Fitting a minibinder to a basic surface of a zinc metalloprotease

A surface crowded with arginines and lysines poses an awkward chemical problem: its charges are already well solvated, and a partner must replace that water while covering the nonpolar side chains among them. Here the surface belonged to a bacterial zinc metalloprotease, and the partner was a helical 68-residue minibinder. All structures and binding effects described were computed, and none was measured.

Target sequence: MHTFKNNKFRDYSVNVICNPRLKNSYIRVDHDNTITVKTPYESKRFINTLLDKKQDWIEKKIQQNALREPLQVNLEDEVLFFGEIISINSEEATLLRKKLHKMKAATPQNIQKAYDYFYKETARNYLTKEIKKYAAIMQLEFSALRFRKMRSRWGSCSSKRIITLNSELMKLDKELICYVVIHELAHLVHMNHSKDFHNLVEQYLPNSKQIRKRLKTMII

Starting binder: MLTEDELFDIIDEIIEMLEMHEEELNKKELEKFLRSAFFDILYDDEDANEESFEQFMSFLKDQNFPGL

Predicted starting complex, target first:
């Protein structure tokens, strides 16, 4: 596996990771607009052709990144919680503050682990109560509840009625959290996002269409 | 055998890989992509085998992955 750096596409850095064992080539546009290409081919011409072929998609992702500027927290001083930036010294941040204090080294990895731990434990405490509440209101039952950090979804509902909620939901305000909880519970009745699915969500959250639009602007 | 956490991590990777395919893949194209992407993600891993791939595909269907 070979990493090749410092190509450019327009004004953006391109990071090429060449691995001959790969079956496909892949492009990723990171939040800082770095373009990463994973590919089995070392050919600079192939890579440039691929980037040119996907240029509209790349530009779309870059424009989306510009529209989704995240709330910036001062790491170790602040935490994003229920849609607001709060001080690490707040009562709500006690678990995070203790976890950060116990770190052996203040590496980026250890700081991230402390935040991940905080979000997962607070998600377990808050979201368990919320989903049980709405399950009762909606007269639905789930078989199990899981919590994990996910990069691509706010939640999931399996065919075995297992609901998984993203621990990063704790970054969102309570209205957005409520929407995701009701959304995943509605999947116990309607497995796809049909008109009937949306009608069920709207029955329990009448402004759900507006809330869904707002959720789409949030960065996971 | 893959753990549940590993299966979810693979799903996250695959969703990111699929983003560049703005066109929806039909079921046959998606299954072919999922197979090649699974082995591209795990290429040197001890779980890069057919049994783990079948485990992953079963998990995707259980998760209502779109298009399956």
């Amino acid at each position: 596996m070979h990493t090749f750096k410092n190509n450019k596409f327009r004004d953006y850095s391109v990071n090429v990771i060449c691995n001959p064992r790969l079956k496909n080539s892949y492009i990723r546009v990171d939040h800082d607009n770095t373009i990463t290409v994973k590919t089995p081919y070392e050919s600079k011409r192939f890579i440039n052709t691929l980037l040119d072929k996907k240029q509209d998609w790349i530009e779309k992702k870059i424009q989306q990144n510009a529209l989704r500027e995240p709330l910036q927290v001062n790491l170790e001083d602040e935490v994003l919680f229920f849609g607001e930036i709060i001080s690490i010294n707040s009562e709500e941040a006690t678990l995070l503050r203790k976890k950060l204090h116990k770190m052996k080294a203040a590496t980026p990895q250890n700081i991230q682990k402390a935040y991940d731990y905080f979000y997962k434990e607070t998600a377990r405490n808050y979201l368990t109560k919320e989903i049980k509440k709405y399950a009762a209101i909606m007269q639905l039952e789930f078989s199990a509840l899981r919590f994990r950090k996910m990069r691509s979804r706010w939640g999931s509902c399996s065919s075995k009625r297992i609901i998984t909620l993203n621990s990063e939901l704790m970054k969102l305000d309570k209205e957005l959290i409520c929407y995701v909880v009701i959304h995943e519970l509605a999947h116990l009745v309607h497995m796809n996002h049909s008109k009937d699915f949306h009608n069920l969500v709207e029955q329990y959250l009448p402004n759900s269409k507006q809330i869904r639009k707002r959720l789409k602007t949030m960065i996971i | 055998m893959l753990t549940e956490d590993e299966l979810f991590d693979i799903i996250d990777e695959i969703i990111e890989m699929l983003e560049m395919h703005e066109e929806e893949l039909n079921k046959k194209e998606l299954e072919k992509f999922l197979r090649s992407a699974f082995f591209d993600i795990l290429y040197d891993d001890e779980d890069a085998n057919e049994e783990s791939f079948e485990q992953f595909m079963s998990f995707l269907k259980d998760q209502n992955f779109p298009g399956l």

The binder's acidic first helix ran past target Arg146, Arg148 and Arg151 toward Tyr26 and Trp57. Its second helix met the target's Arg21–Asn24 loop, and its third approached target Ser156–Lys160. Each variant made two substitutions in the current lead, the best binder design so far.

With p.Glu4Ala + p.Asp40Glu, predicted binding was greatly reduced. Glu4 had formed a salt bridge with target Arg146, which alanine cannot make. Asp40 had hydrogen-bonded to target Tyr26 and the backbone of Lys23 and Asn24, an arrangement a longer acid might overshoot. The variant could not be placed reliably, so both explanations remained inferences.

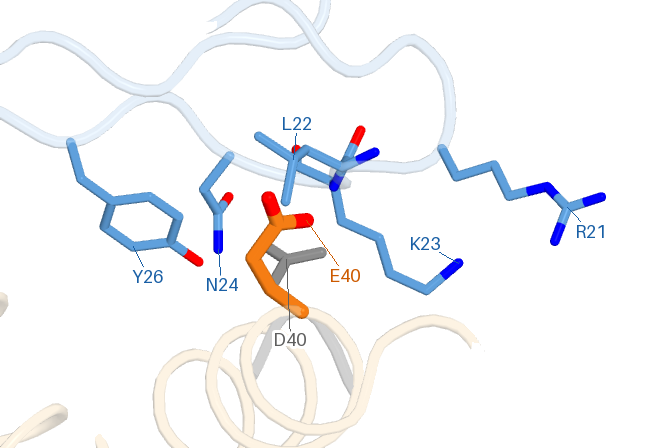
Binder p.Asp40Glu is overlaid on the earlier pose, old side chain gray and new orange, with target Lys23, Asn24 and Tyr26 in blue. The close-ups each come from a single predicted structure, whose polar contacts are dashed; the discussion ignores those that don't recur across predictions.

The p.Ile15Glu + p.Met20Ser variant was inferior by the score. Glu15 gained a hydrogen bond to target Ser152 and a salt bridge to Arg153, where isoleucine had only packed. Ser20 still touched target Ile27 and Trp57 but lost Tyr26. The new polar contacts may not have repaid the loss of nonpolar burial.

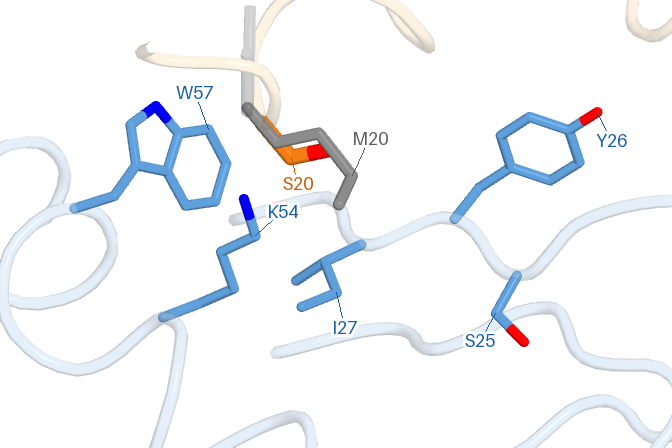
Binder p.Met20Ser is shown with target Tyr26, Ile27 and Trp57.

Next, p.Asp40Tyr + p.Asn64Tyr was predicted to be severely damaging, and no dependable complex emerged. A bulky ring probably could not reproduce Asp40's hydrogen bonds to the target loop, although replacing Asn64, which had rested against target Met191, could also have contributed.

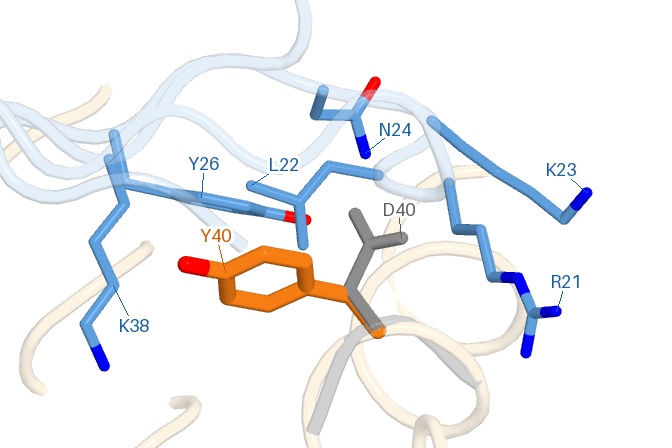
Binder p.Asp40Tyr is overlaid on the earlier pose beside target Lys23, Asn24 and Tyr26.

For p.Asp12Ile + p.Phe39Leu, predicted binding was sharply reduced, leaving the binding geometry uncertain. Asp12 had hydrogen-bonded to target Ser152 and the Arg151 backbone, whereas Phe39 only grazed target Lys23. Losing the carboxylate seemed the likelier cause, though it was not isolated.

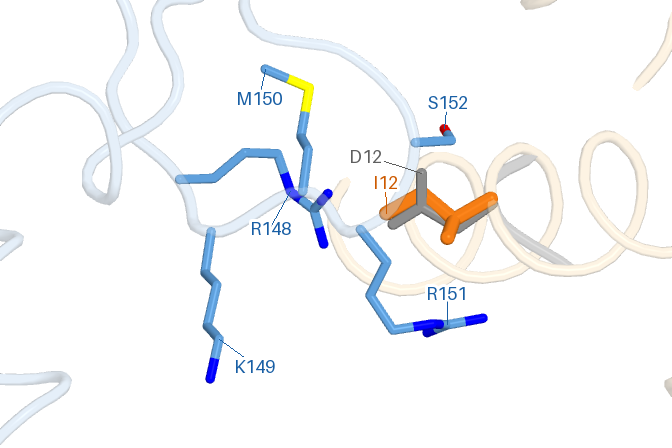
Binder p.Asp12Ile is superposed on the earlier pose near target Met150, Arg151 and Ser152.

The pair p.Phe33Gln + p.Gln63Arg was predicted to be advantageous and became the current lead. In the second helix, position 33 exchanged packing against target Tyr26 for a hydrogen bond to Asn24. In the third, position 63 exchanged a hydrogen bond to target Ser156 for packing against Ser158. Binder Phe8 also reached target Ser156, while binder Ser36 lost its bond to target Asn24. No single exchange clearly explained the gain.

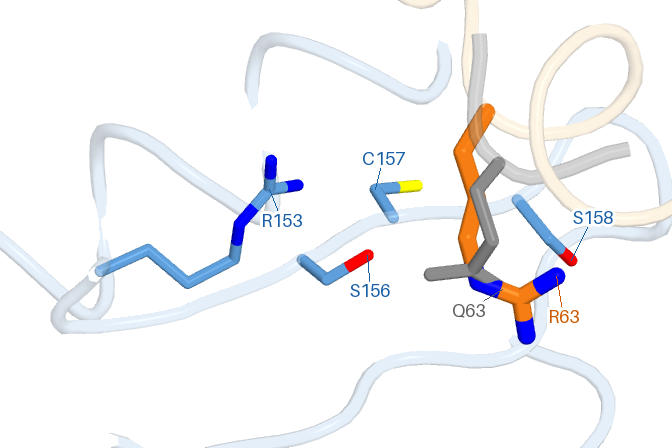
Binder p.Gln63Arg is shown with target Ser156, Cys157 and Ser158.

Against this lead, p.Glu19Asp + p.Glu22Tyr was far inferior by the score. Glu19, late in the first helix, had paired with target Lys61, and both glutamates had touched target Trp57. Without a trustworthy model of the complex, the shorter acid and the new ring could not be judged separately.

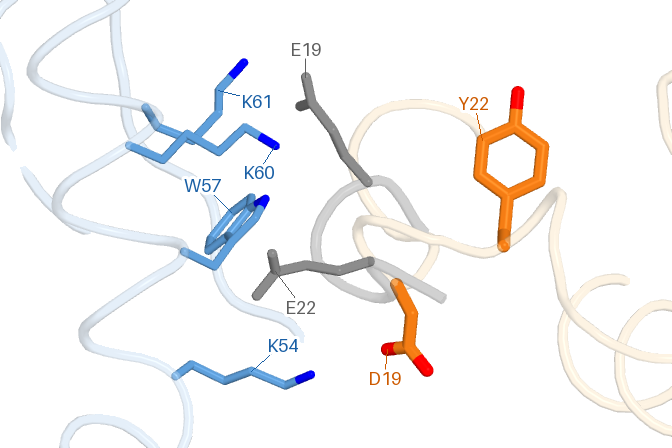
Binder p.Glu19Asp + p.Glu22Tyr is overlaid on the earlier pose near target Lys54, Trp57 and Lys61.

Introducing p.Glu16Asn + p.Met20Leu greatly reduced predicted binding and gave no reliable placement. Neutral asparagine could not maintain Glu16's salt bridges to target Arg28 and Arg151. Branched leucine may also have fitted less readily than flexible methionine among target Tyr26, Ile27 and Trp57.

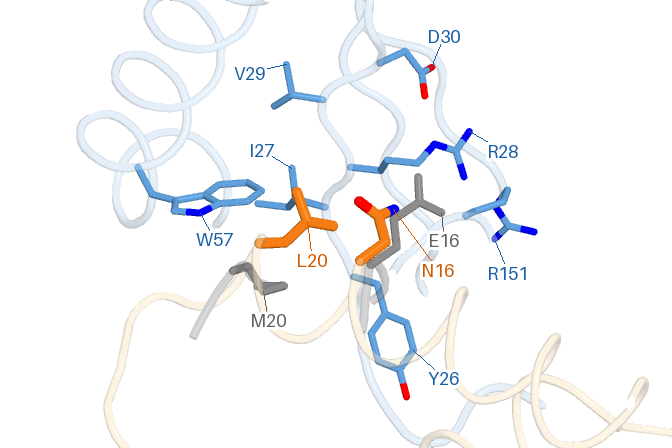
Binder p.Glu16Asn + p.Met20Leu is superposed on the earlier pose with target Tyr26, Arg28, Trp57 and Arg151.

With p.Ile11Leu + p.Tyr43Ile, predicted binding improved, and both substitutions were carried forward. Leu11, like the isoleucine before it, only brushed the target. In the loop after the second helix, Ile43 kept tyrosine's contact with target Arg21 and added Leu22. That aliphatic packing plausibly helped, and the gain came despite binder Glu16 losing target Arg28.

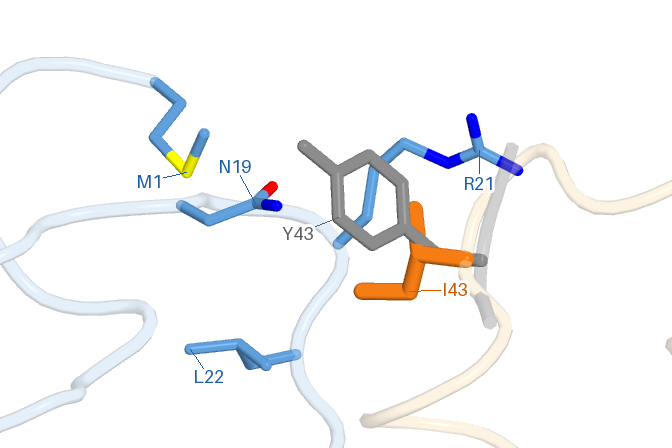
Binder p.Tyr43Ile is shown beside target Arg21 and Leu22.

The combination p.Glu16Asp + p.Asn64Glu was predicted to be damaging. Asp16 retained the salt bridge to target Arg151 and touched Arg28. Position 64 gave up packing and a hydrogen bond with target Met191 for contacts with Arg153 and His193, possibly a poorer arrangement for that binder loop.

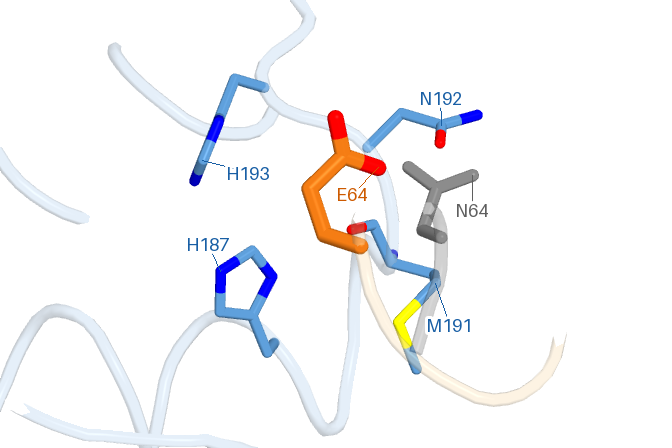
Binder p.Asn64Glu is shown with target Met191, Asn192 and His193.

The p.Gln33Phe + p.Ile43Asp variant was markedly inferior by the score and could not be positioned with confidence. Gln33 had been making only glancing contact with target Asn24. Suspicion therefore fell on Asp43, which put a charge where isoleucine had packed against target Arg21 and Leu22.

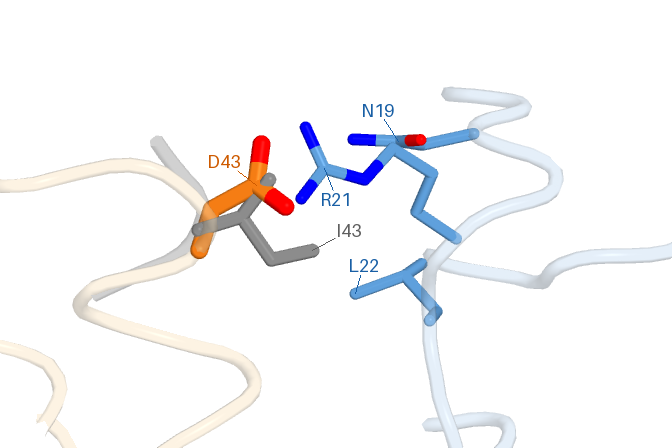
Binder p.Ile43Asp is overlaid on the earlier pose beside target Arg21 and Leu22.

After p.Glu16Asp + p.Ser36Lys, predicted binding was greatly reduced. Asp16 paired with both target Arg28 and Arg151, but Lys36 lost serine's packing against target Lys23. The binder shifted, separating its Met20 from target Lys54 and its Ile43 from target Leu22. Repulsion between the new lysine and the basic loop was a plausible cause.

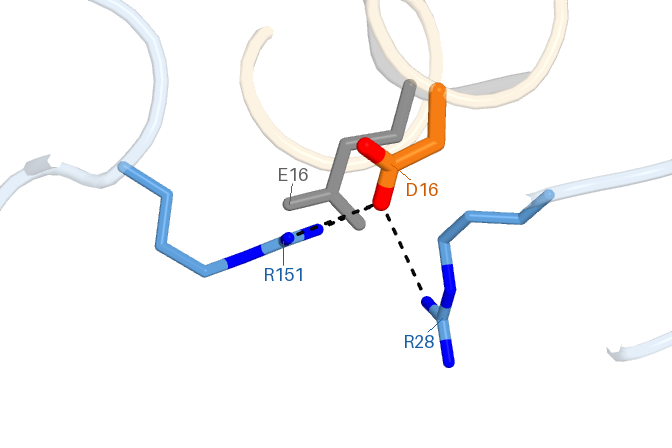
Binder p.Glu16Asp is shown with target Arg28 and Arg151.

Combining p.Glu22Lys + p.Ser36Glu was predicted to be damaging. Glu36 stayed against target Lys23 and added a hydrogen bond to Asn24. Lys22, however, lost glutamate's contact with target Trp57 and found no lasting partner, perhaps because the target is already rich in lysine there.

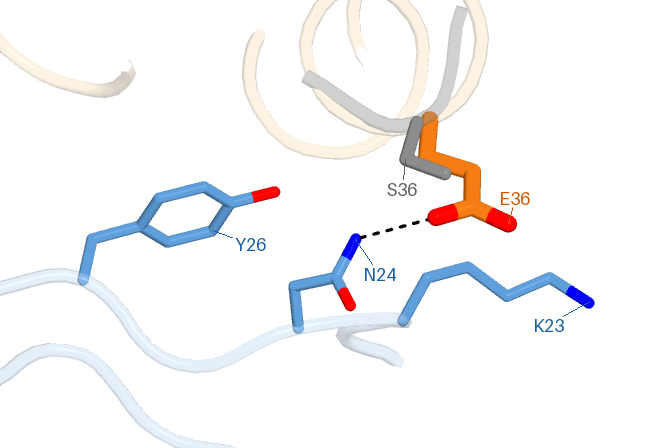
Binder p.Ser36Glu is shown beside target Lys23, Asn24 and Tyr26.

The substitutions p.Met20Trp + p.Ile43Leu were predicted to be tolerated, with essentially no change, so the current lead stayed. Trp20 kept methionine's partners and reached target Leu50, while Leu43 held target Arg21 but lost Leu22. A gain and a loss may have cancelled, or both may have mattered little.

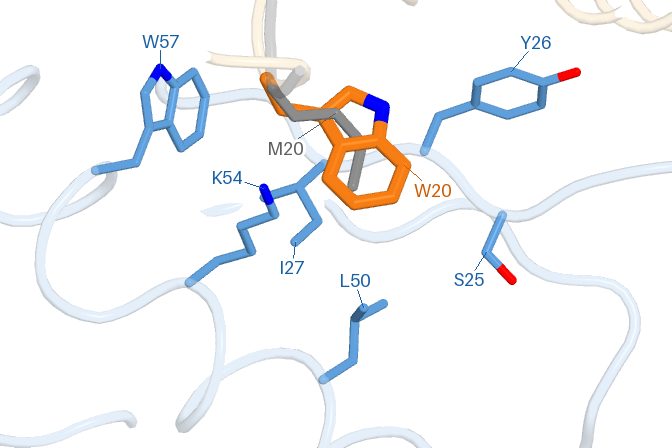
Binder p.Met20Trp is shown among target Tyr26, Ile27, Leu50 and Trp57.

For p.Met20Phe + p.Asp40His, predicted binding was severely reduced, with no credible complex to inspect. Since position 20 had just accommodated a larger ring, disruption of Asp40's hydrogen bonds to target Lys23, Asn24 and Tyr26 was the more economical explanation.

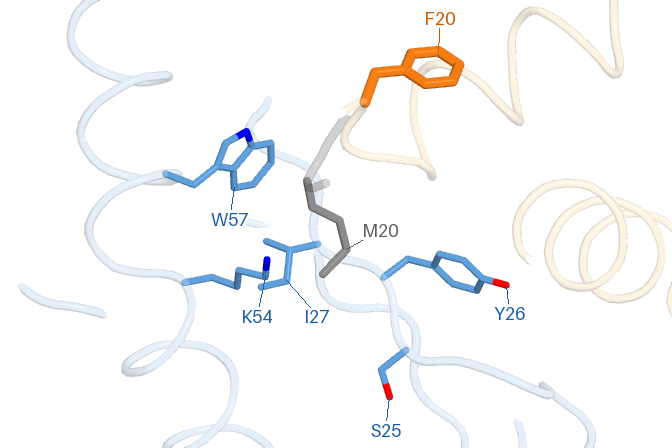
Binder p.Met20Phe is superposed on the earlier pose among target Tyr26, Ile27 and Trp57.

The p.Asp9Phe + p.Asn64Ser variant was far inferior by the score, and its placement was uncertain. Phenylalanine removed a first-helix salt bridge to target Arg148, and serine may have been too short to preserve Asn64's hydrogen bond to the target Met191 backbone.

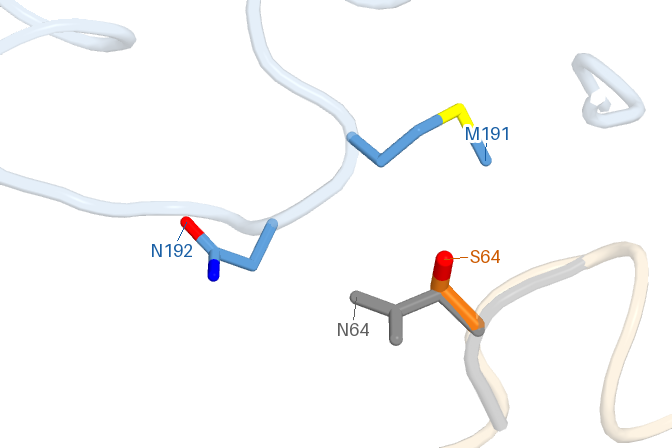
Binder p.Asn64Ser is overlaid on the earlier pose near target Met191 and Asn192.

Pairing p.Glu19Asp + p.Gln33Phe improved predicted binding, and this variant became the current lead. Asp19 kept the salt bridge to target Lys61 and the backbone hydrogen bond to Trp57, while its side chain now also bonded to that tryptophan. Binder His21 and Glu22 engaged target Lys54, and binder Ser36 regained target Asn24. The restored Phe33 only skimmed the surface. Both substitutions had appeared in much poorer variants, suggesting that their earlier companions, Tyr22 and Asp43, had been the liabilities.

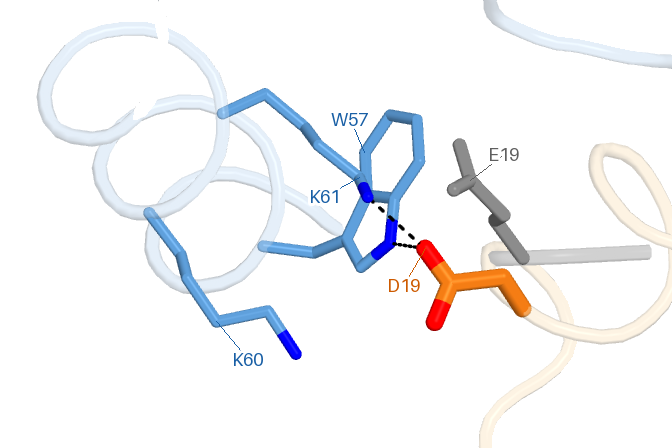
Binder p.Glu19Asp is shown with target Trp57, Lys60 and Lys61.

Then p.Asp5Met + p.Glu13Tyr was predicted to be highly damaging and yielded no reliable complex. Asp5 had paired with target Arg148 and Glu13 with target Arg151. Neutralizing both probably undermined the first helix's attraction to that basic stretch.

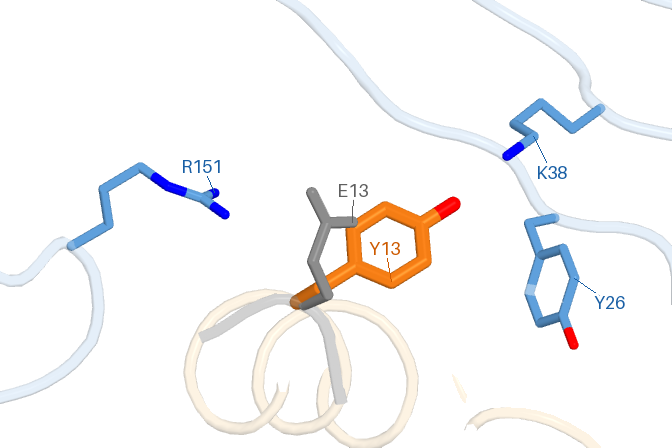
Binder p.Glu13Tyr is overlaid on the earlier pose with target Tyr26, Lys38 and Arg151.

The best design overall carried p.Ile11Leu + p.Glu19Asp + p.Tyr43Ile + p.Gln63Arg, with position 33 back at phenylalanine. It was far superior to the start by the score, and its interface was predicted with confidence.

Final binder: MLTEDELFDILDEIIEMLDMHEEELNKKELEKFLRSAFFDILIDDEDANEESFEQFMSFLKDRNFPGL

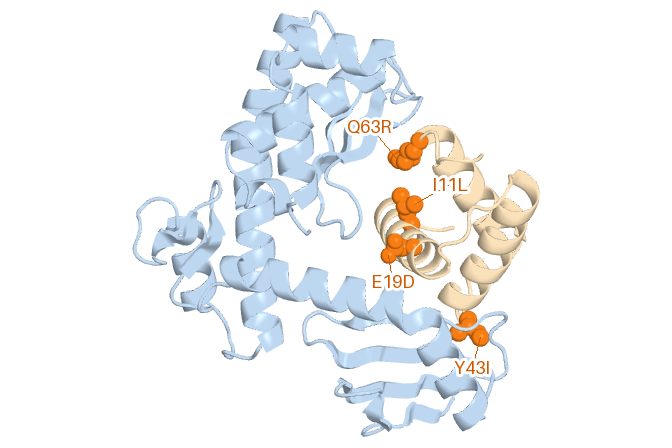
The final complex is shown with the target pale blue, the binder pale orange and side chains that differ from the start as orange spheres.

Against this target, the predictions favored an acidic first helix, with binder Glu4, Asp5, Asp9, Glu13 and Glu16 facing target Arg146, Arg148 and Arg151. They also favored short carboxylates where hydrogen-bond geometry appeared to matter: Asp12 at the target's Arg151–Ser152 loop, Asp19 at target Trp57 and Lys61, and Asp40 at target Lys23, Asn24 and Tyr26. Nonpolar packing came from Phe8 against target Met150, methionine or tryptophan at position 20 against target Tyr26, Ile27 and Trp57, and Ile43 against target Leu22. Binder Asp62, Arg63 and Asn64 supplied a polar edge along target Ser156–Ser159, Met191 and Asn192.

The predictions disfavored variants that neutralized the interface acids, replaced Asp40 or Asn64, shortened Glu16, put serine at 20 or aspartate at 43, or introduced lysine at 22 or 36. Because substitutions always came in pairs, each of these single-position preferences remained an inference.